# Shaping a minibinder against a bacterial nucleotidyl transferase domain protein

The target is a bacterial polymerase nucleotidyl transferase domain-containing protein.

Target sequence: MAIQAFILEQREALAELCRRAHARRLDVFGSAVRDDFSEASSDLDFLVELEAAQPADYAEHYFVLKEGLEQLFHRPVDLLTQAALKNPYLRSQVEAERKTVYVA

Starting binder: NSEYLSYPSFQKALSEVQNSPNVKTPSDLLKIMSKYLPIEDIIPIFKTMLNYLERQGKKKSDKEAIEEIKKILKELEEKLKKQQ

Computed backbone of the complex, before any changes:
Amino acid sequence: MAIQAFILEQREALAELCRRAHARRLDVFGSAVRDDFSEASSDLDFLVELEAAQPADYAEHYFVLKEGLEQLFHRPVDLLTQAALKNPYLRSQVEAERKTVYVA
Amino acid sequence: NSEYLSYPSFQKALSEVQNSPNVKTPSDLLKIMSKYLPIEDIIPIFKTMLNYLERQGKKKSDKEAIEEIKKILKELEEKLKKQQ
Repeated sequence: MAIQAFILEQREALAELCRRAHARRLDVFGSAVRDDFSEASSDLDFLVELEAAQPADYAEHYFVLKEGLEQLFHRPVDLLTQAALKNPYLRSQVEAERKTVYVA
Repeated sequence: NSEYLSYPSFQKALSEVQNSPNVKTPSDLLKIMSKYLPIEDIIPIFKTMLNYLERQGKKKSDKEAIEEIKKILKELEEKLKKQQ
């Protein structure tokens, strides 16, 4: 499995966006790292570890990142946090696929 | 630790939202968040979501969500005044 080239081409823009959103780590998973990606119809799946002191700051950082990713890649983004991985079925799938695209 | 947020109740709310396929509307989201968070934490989250949708939302369903969030915010702000 390998990250789609159009994502890797945006690594610098991703890094700037992640810094603005106070992300410590951003991973891609799902069809963007599998052979079944469709440029016409596939959403992008990201997993993020965010920094925030308060819930409102966390929400701000989340939507800054989500909005920025959707603008950068011109498609819907499903942005998950570590809290989603309390579901063990989802955790199993994500951990098998995840590829890191930014680390602070 | 894999968590960077200092509020465990917010993490529980996020976990339930992200693992609930039937959360479709702002009211659905409010029901879940209200299990874990006080009104003063919910209001700024909904304001942030409103700002996002007003900048990015182009679909009819986004316009419906915008109107619903405005109604929710009005009700929550009135409720908060009565509690204080």

All structures and binding effects here are model predictions, so experiments could show something different.

## The N-terminal loop and helix 1

Round 1. Do Y4I and N19E make a better binder? In the binder's N-terminal loop, Y4 rests on target E51, while N19 in helix 1 hydrogen-bonds to target N87 and the A84 backbone.

Prediction: No, a worse one, so the starting design remains the current lead. No reliable bound arrangement emerges, leaving the responsible mutation unknown.

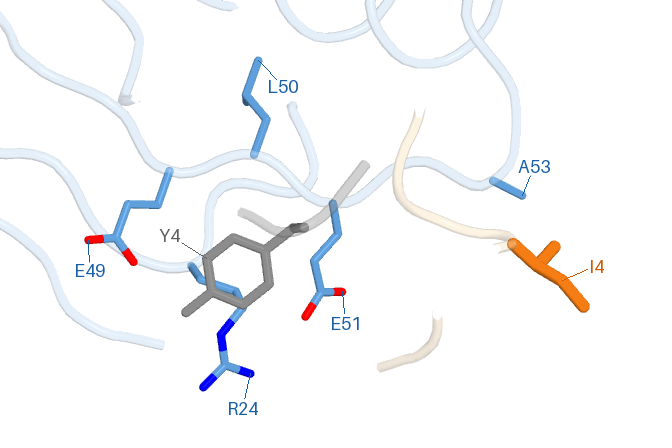
Y4I overlaid on the earlier pose near target E49, E51 and A53, with the old side chain gray, the new one orange and target residues blue. Dashes in these pictures mark polar contacts in a single prediction; a bond that most other predictions lack is treated as absent in the text.

Round 2. How would A13M and Q18E, both in helix 1, change the interaction? A13 has no lasting target contact; Q18 hydrogen-bonds to target T81 and touches A84.

Prediction: They would strengthen it greatly, and both are carried forward. E18 keeps the T81 bonds and adds one to the target's A84 backbone, while M13 makes no lasting contact. A carboxylate is a good acceptor for backbone NH groups, which may explain the gain, though neither mutation is tested alone.

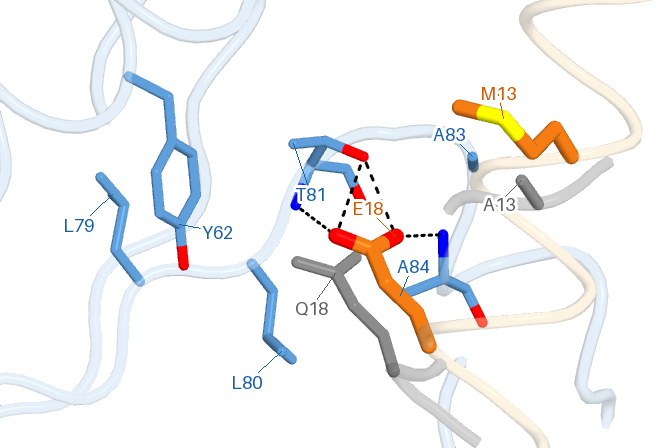
Q18E and A13M, with target T81, A83 and A84.

Round 3. Do F10D and L14F hurt binding? In helix 1, F10 lies against target P55 and Y58, and L14 also meets Y58.

Prediction: Yes, binding suffers badly. The variant finds no dependable pose, plausibly because aspartate brings a charge to a nonpolar patch; the bulkier F14 may also crowd it.

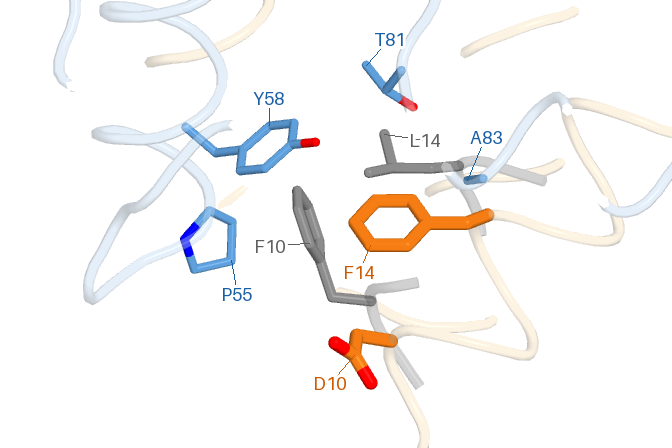
F10D and L14F overlaid on the earlier pose near target P55 and Y58.

Round 4. Do L14K and S15E improve the binder? L14 touches target Y58, while S15 hydrogen-bonds to the target's A83 backbone and touches K86.

Prediction: No, they make it worse. K14 still reaches Y58 and E15 forms a salt bridge with K86, but binder E18 loses its bond to the target's T81 backbone. Placing a charge where leucine sat may cost more than the bridge returns.

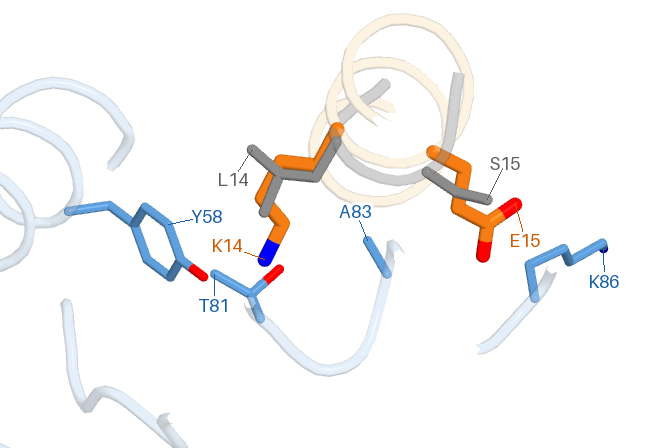
L14K and S15E beside target Y58, A83 and K86.

## Helix 3, helix 1 and loop residue 37

Round 5. How would M49W and Y52W in helix 3 affect binding? Both old residues lean on target F63, and Y52 also touches target K66 and E67 and hydrogen-bonds to E70.

Prediction: They would weaken it. Both tryptophans meet F63, but the K66 contact and E70 bond disappear. Larger rings apparently cannot make up for tyrosine's well-placed hydroxyl.

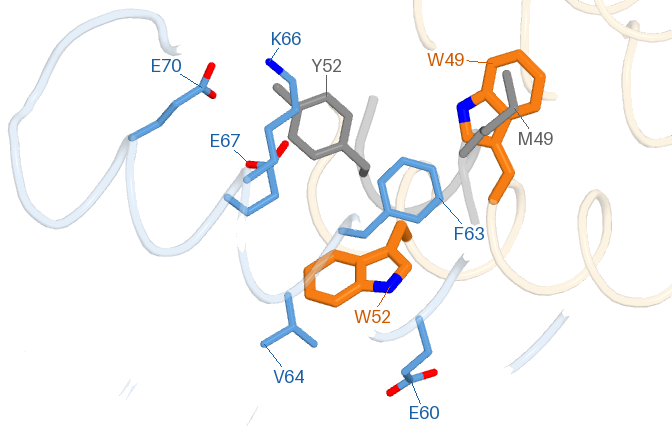
M49W and Y52W beside target F63, E67 and E70.

Round 6. Would N19E and M49L cost any binding? N19 bonds to the target's A84 backbone and touches N87; M49 rests on target F63.

Prediction: Yes, a great deal. The model cannot place the variant reliably. Branched leucine may fit less well than flexible methionine, but there are no contacts to confirm this.

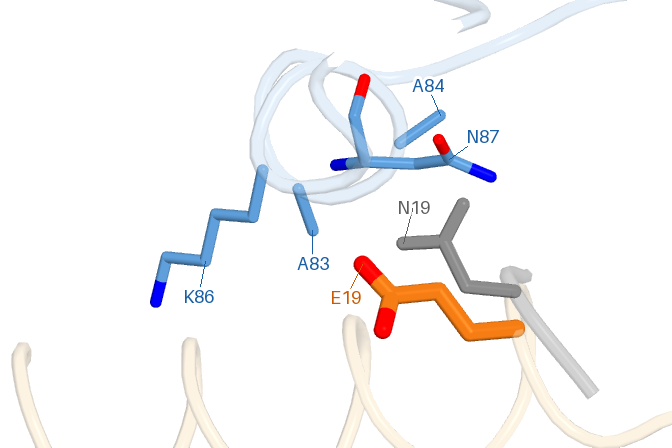
N19E near target A84, K86 and N87.

Round 7. Do E18V and T48L make a better binder? E18 hydrogen-bonds to target T81 and A84, and T48 in helix 3 touches target F63.

Prediction: No, a much worse one. V18 merely touches A84, and binder S15 lets go of target A83, although L48 reaches target A59, E60 and F63. Valine may suit this polar site poorly, or leucine may push helix 3 out of position.

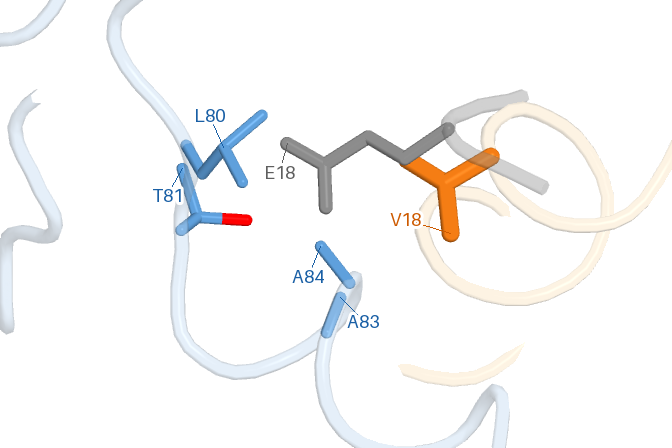
E18V beside target T81, A83 and A84.

Round 8. What would M49I and Y52I do to the interaction? M49 and Y52 share target F63, with Y52 extending to target K66, E67 and E70.

Prediction: They would weaken it sharply. Both isoleucines touch F63, but I52 trades the farther contacts for target E60, and binder P44 and I45 lose target A56 and A59. Short, branched side chains probably seat this helix poorly.

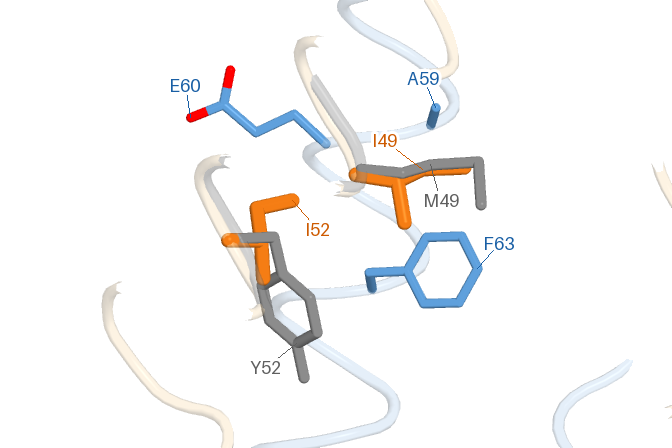
M49I and Y52I near target A59, E60 and F63, with the old binder overlaid on the new pose.

Round 9. Do N19M and L37E hurt binding? N19 bonds to the target's A84 backbone, and L37, in a binder loop, rests on target P55.

Prediction: Yes, severely. No convincing complex forms. Methionine cannot replace asparagine's side-chain hydrogen bonding, and glutamate is a poor partner for a proline ring, so either could contribute.

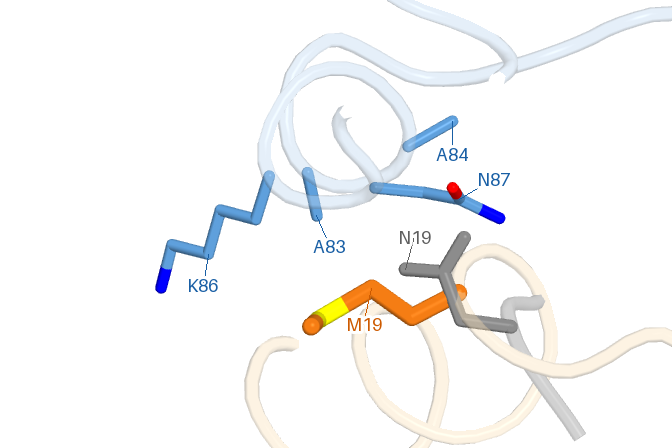
N19M near target A84, K86 and N87.

## Helix 1 against target Y58 and residues 81–88

Round 10. Do F10V and L14I improve the binder? F10 spans target P55 and Y58, and L14 adjoins Y58.

Prediction: No, they make it far worse. V10 keeps only P55, while I14 holds Y58 and adds target T81 and A83. Hydrophobicity alone seems insufficient: valine lacks the ring's reach, and both replacements are less comfortable in helices.

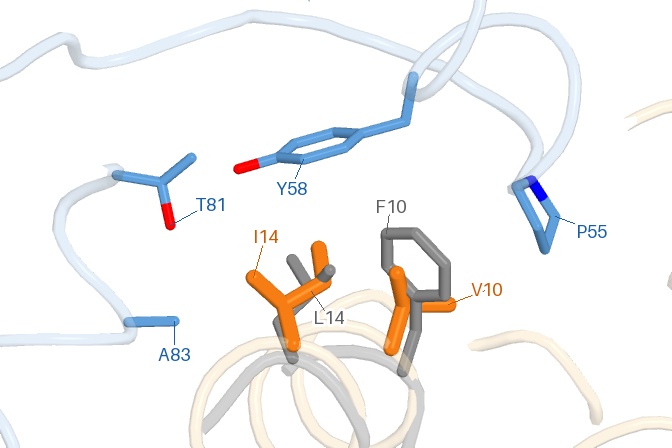
F10V and L14I beside target P55, Y58, T81 and A83.

Round 11. How would S15Q and N19W change the interaction? S15 and N19 hydrogen-bond to the target backbone at A83 and A84, respectively.

Prediction: They would weaken it. Q15 touches target K86 and W19 lies on target N87 and P88, but both backbone bonds vanish. The new packing probably fails to repay that loss.

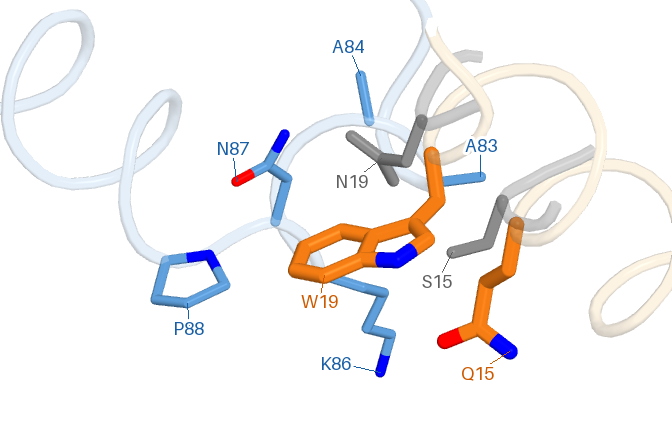
S15Q and N19W beside target K86, N87 and P88.

Round 12. Would E18L and N19G harm binding? E18 bonds to target T81, and both E18 and N19 bond to the target's A84 backbone.

Prediction: Yes, greatly. The binder's placement becomes uncertain, perhaps because neither new residue offers a polar side chain to this part of the target.

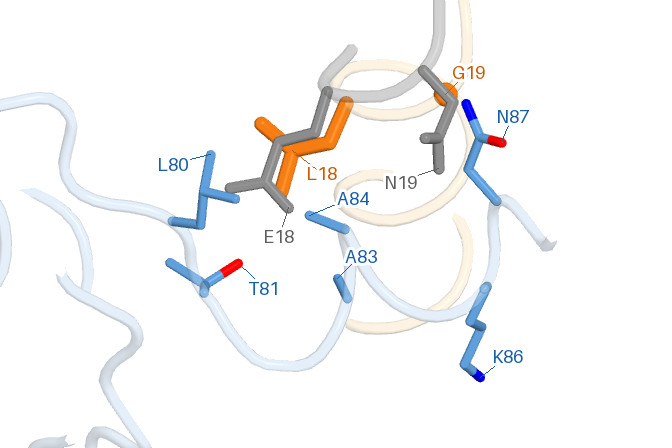
E18L and N19G near target T81, A84 and N87.

Round 13. Do S15E and N19E make a better binder? Besides their bonds to the target backbone, S15 touches target A83 and K86, and N19 touches target N87.

Prediction: Yes, they do, and both join the current lead. The glutamates each contact K86, and binder Y4 gains target Q82 and A83, although positions 15, 18 and 19 lose their hydrogen bonds. Attraction to the positive lysine may help, even with no salt bridge modelled here. Each mutation has appeared in losing pairs, so a pair's result need not apply to both members.

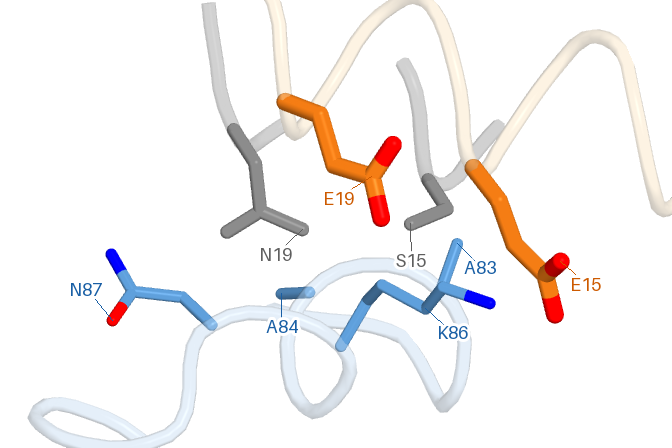
S15E and N19E beside target A83, K86 and N87.

## Around target P55 and F63

Round 14. How would Y7A and F10I affect binding? The binder's loop residue Y7 and helix residue F10 both cover target P55, and F10 also meets target Y58.

Prediction: They would weaken it greatly. A7 has no lasting contact, I10 retains only P55, and binder Y4 releases target Q82 and A83. As in round 10, this patch seems to need the breadth of an aromatic ring.

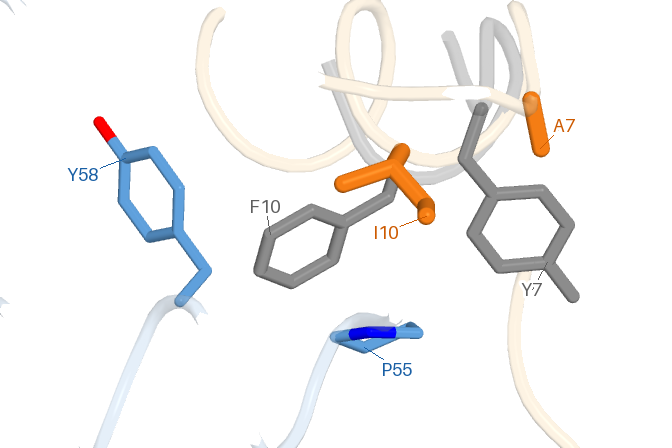
Y7A and F10I near target P55 and Y58.

Round 15. Do E3V and V17I hurt binding? Neither E3 in the N-terminal loop nor V17 in helix 1 touches the target consistently.

Prediction: No, they actually help, and both are kept. V3 nestles against target A52, A53, Q54 and P55, with a backbone-to-backbone hydrogen bond to A52. Binder E15 and E19 now form salt bridges with target K86, while Y4 loses target Q82 and A83. The new loop anchor is the likelier cause, though I17, still without steady contact, could act indirectly.

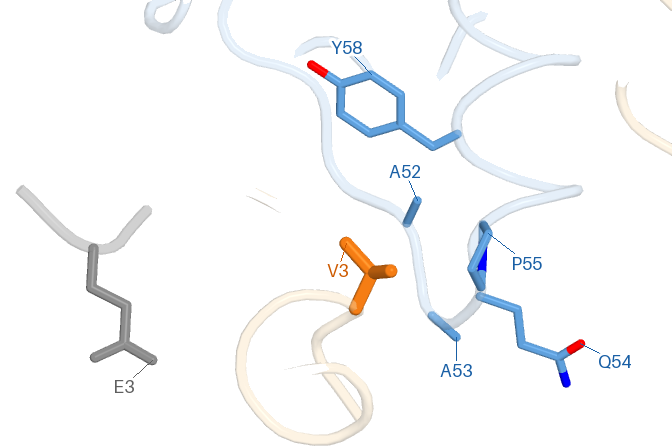
E3V near target A52, A53, Q54 and P55, with the old binder overlaid on the new pose.

Round 16. Do V3P and T48S improve the binder? V3 bonds through its backbone to target A52, and T48 rests on target F63.

Prediction: No, they make it much worse. No trustworthy pose results. Proline lacks a backbone NH and may break the loop's anchor, while serine drops a methyl group that may pack against F63.

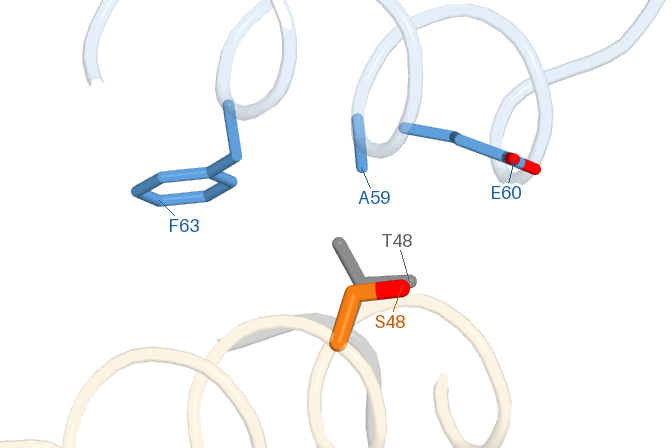
T48S overlaid on the earlier pose near target A59, E60 and F63.

Round 17. How would T48V and M49I change the interaction? Both T48 and M49 sit against target F63.

Prediction: They would weaken it sharply. I49 keeps F63, but V48 shifts to target A59 and E60, and binder V3 loses target A52 and A53. Changes in helix 3 may therefore tilt the whole binder.

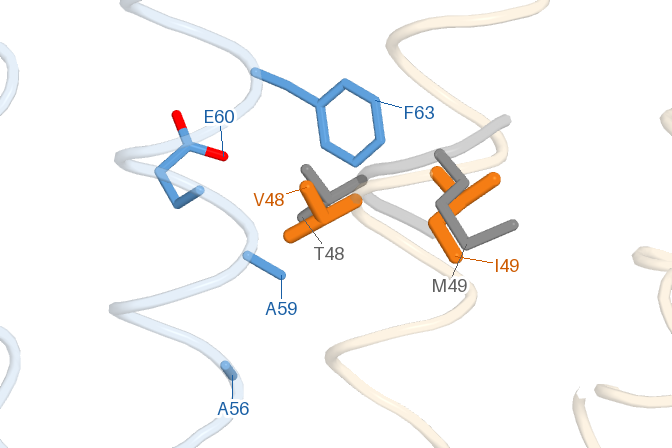
T48V and M49I beside target A56, A59, E60 and F63.

## The whole interface

The best design comes from round 15 and is predicted to bind far better than the start. It carries E3V, A13M, S15E, V17I, Q18E and N19E.

Final binder: NSVYLSYPSFQKMLEEIEESPNVKTPSDLLKIMSKYLPIEDIIPIFKTMLNYLERQGKKKSDKEAIEEIKKILKELEEKLKKQQ

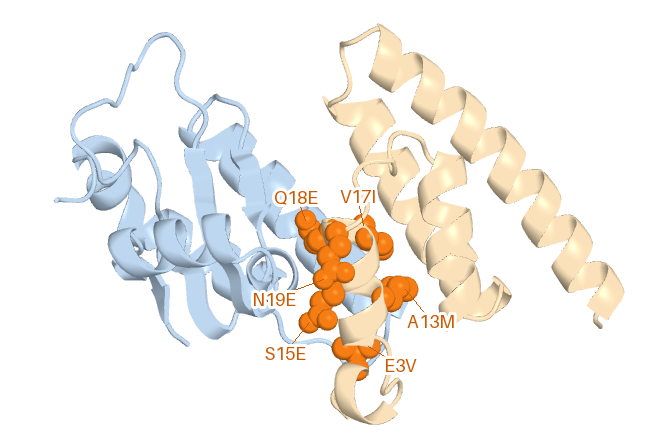
The final complex, with the target pale blue, the binder pale orange and side chains that differ from the start as orange spheres.

The predictions favor a nonpolar cover over target P55 and Y58: aromatic rings at binder positions 7 and 10, supported by L14, L37 and I45. Nearby, they favor valine at binder position 3, with its backbone free to bond to target A52.

Along helix 1, they favor glutamates at binder positions 15 and 19, flanking target K86, and at 18, against target A83 and A84. On helix 3, they favor keeping T48, M49 and Y52 around target F63, with the tyrosine bonding to target E70. Binder R55 and Q56 also engage target E67, though neither is varied.

Since every mutation comes paired, the cautions are inferences. The predictions disfavor charges on the nonpolar cover, smaller side chains replacing its rings, nonpolar residues at binder positions 18 and 19, proline at 3, and even modest reshaping around target F63.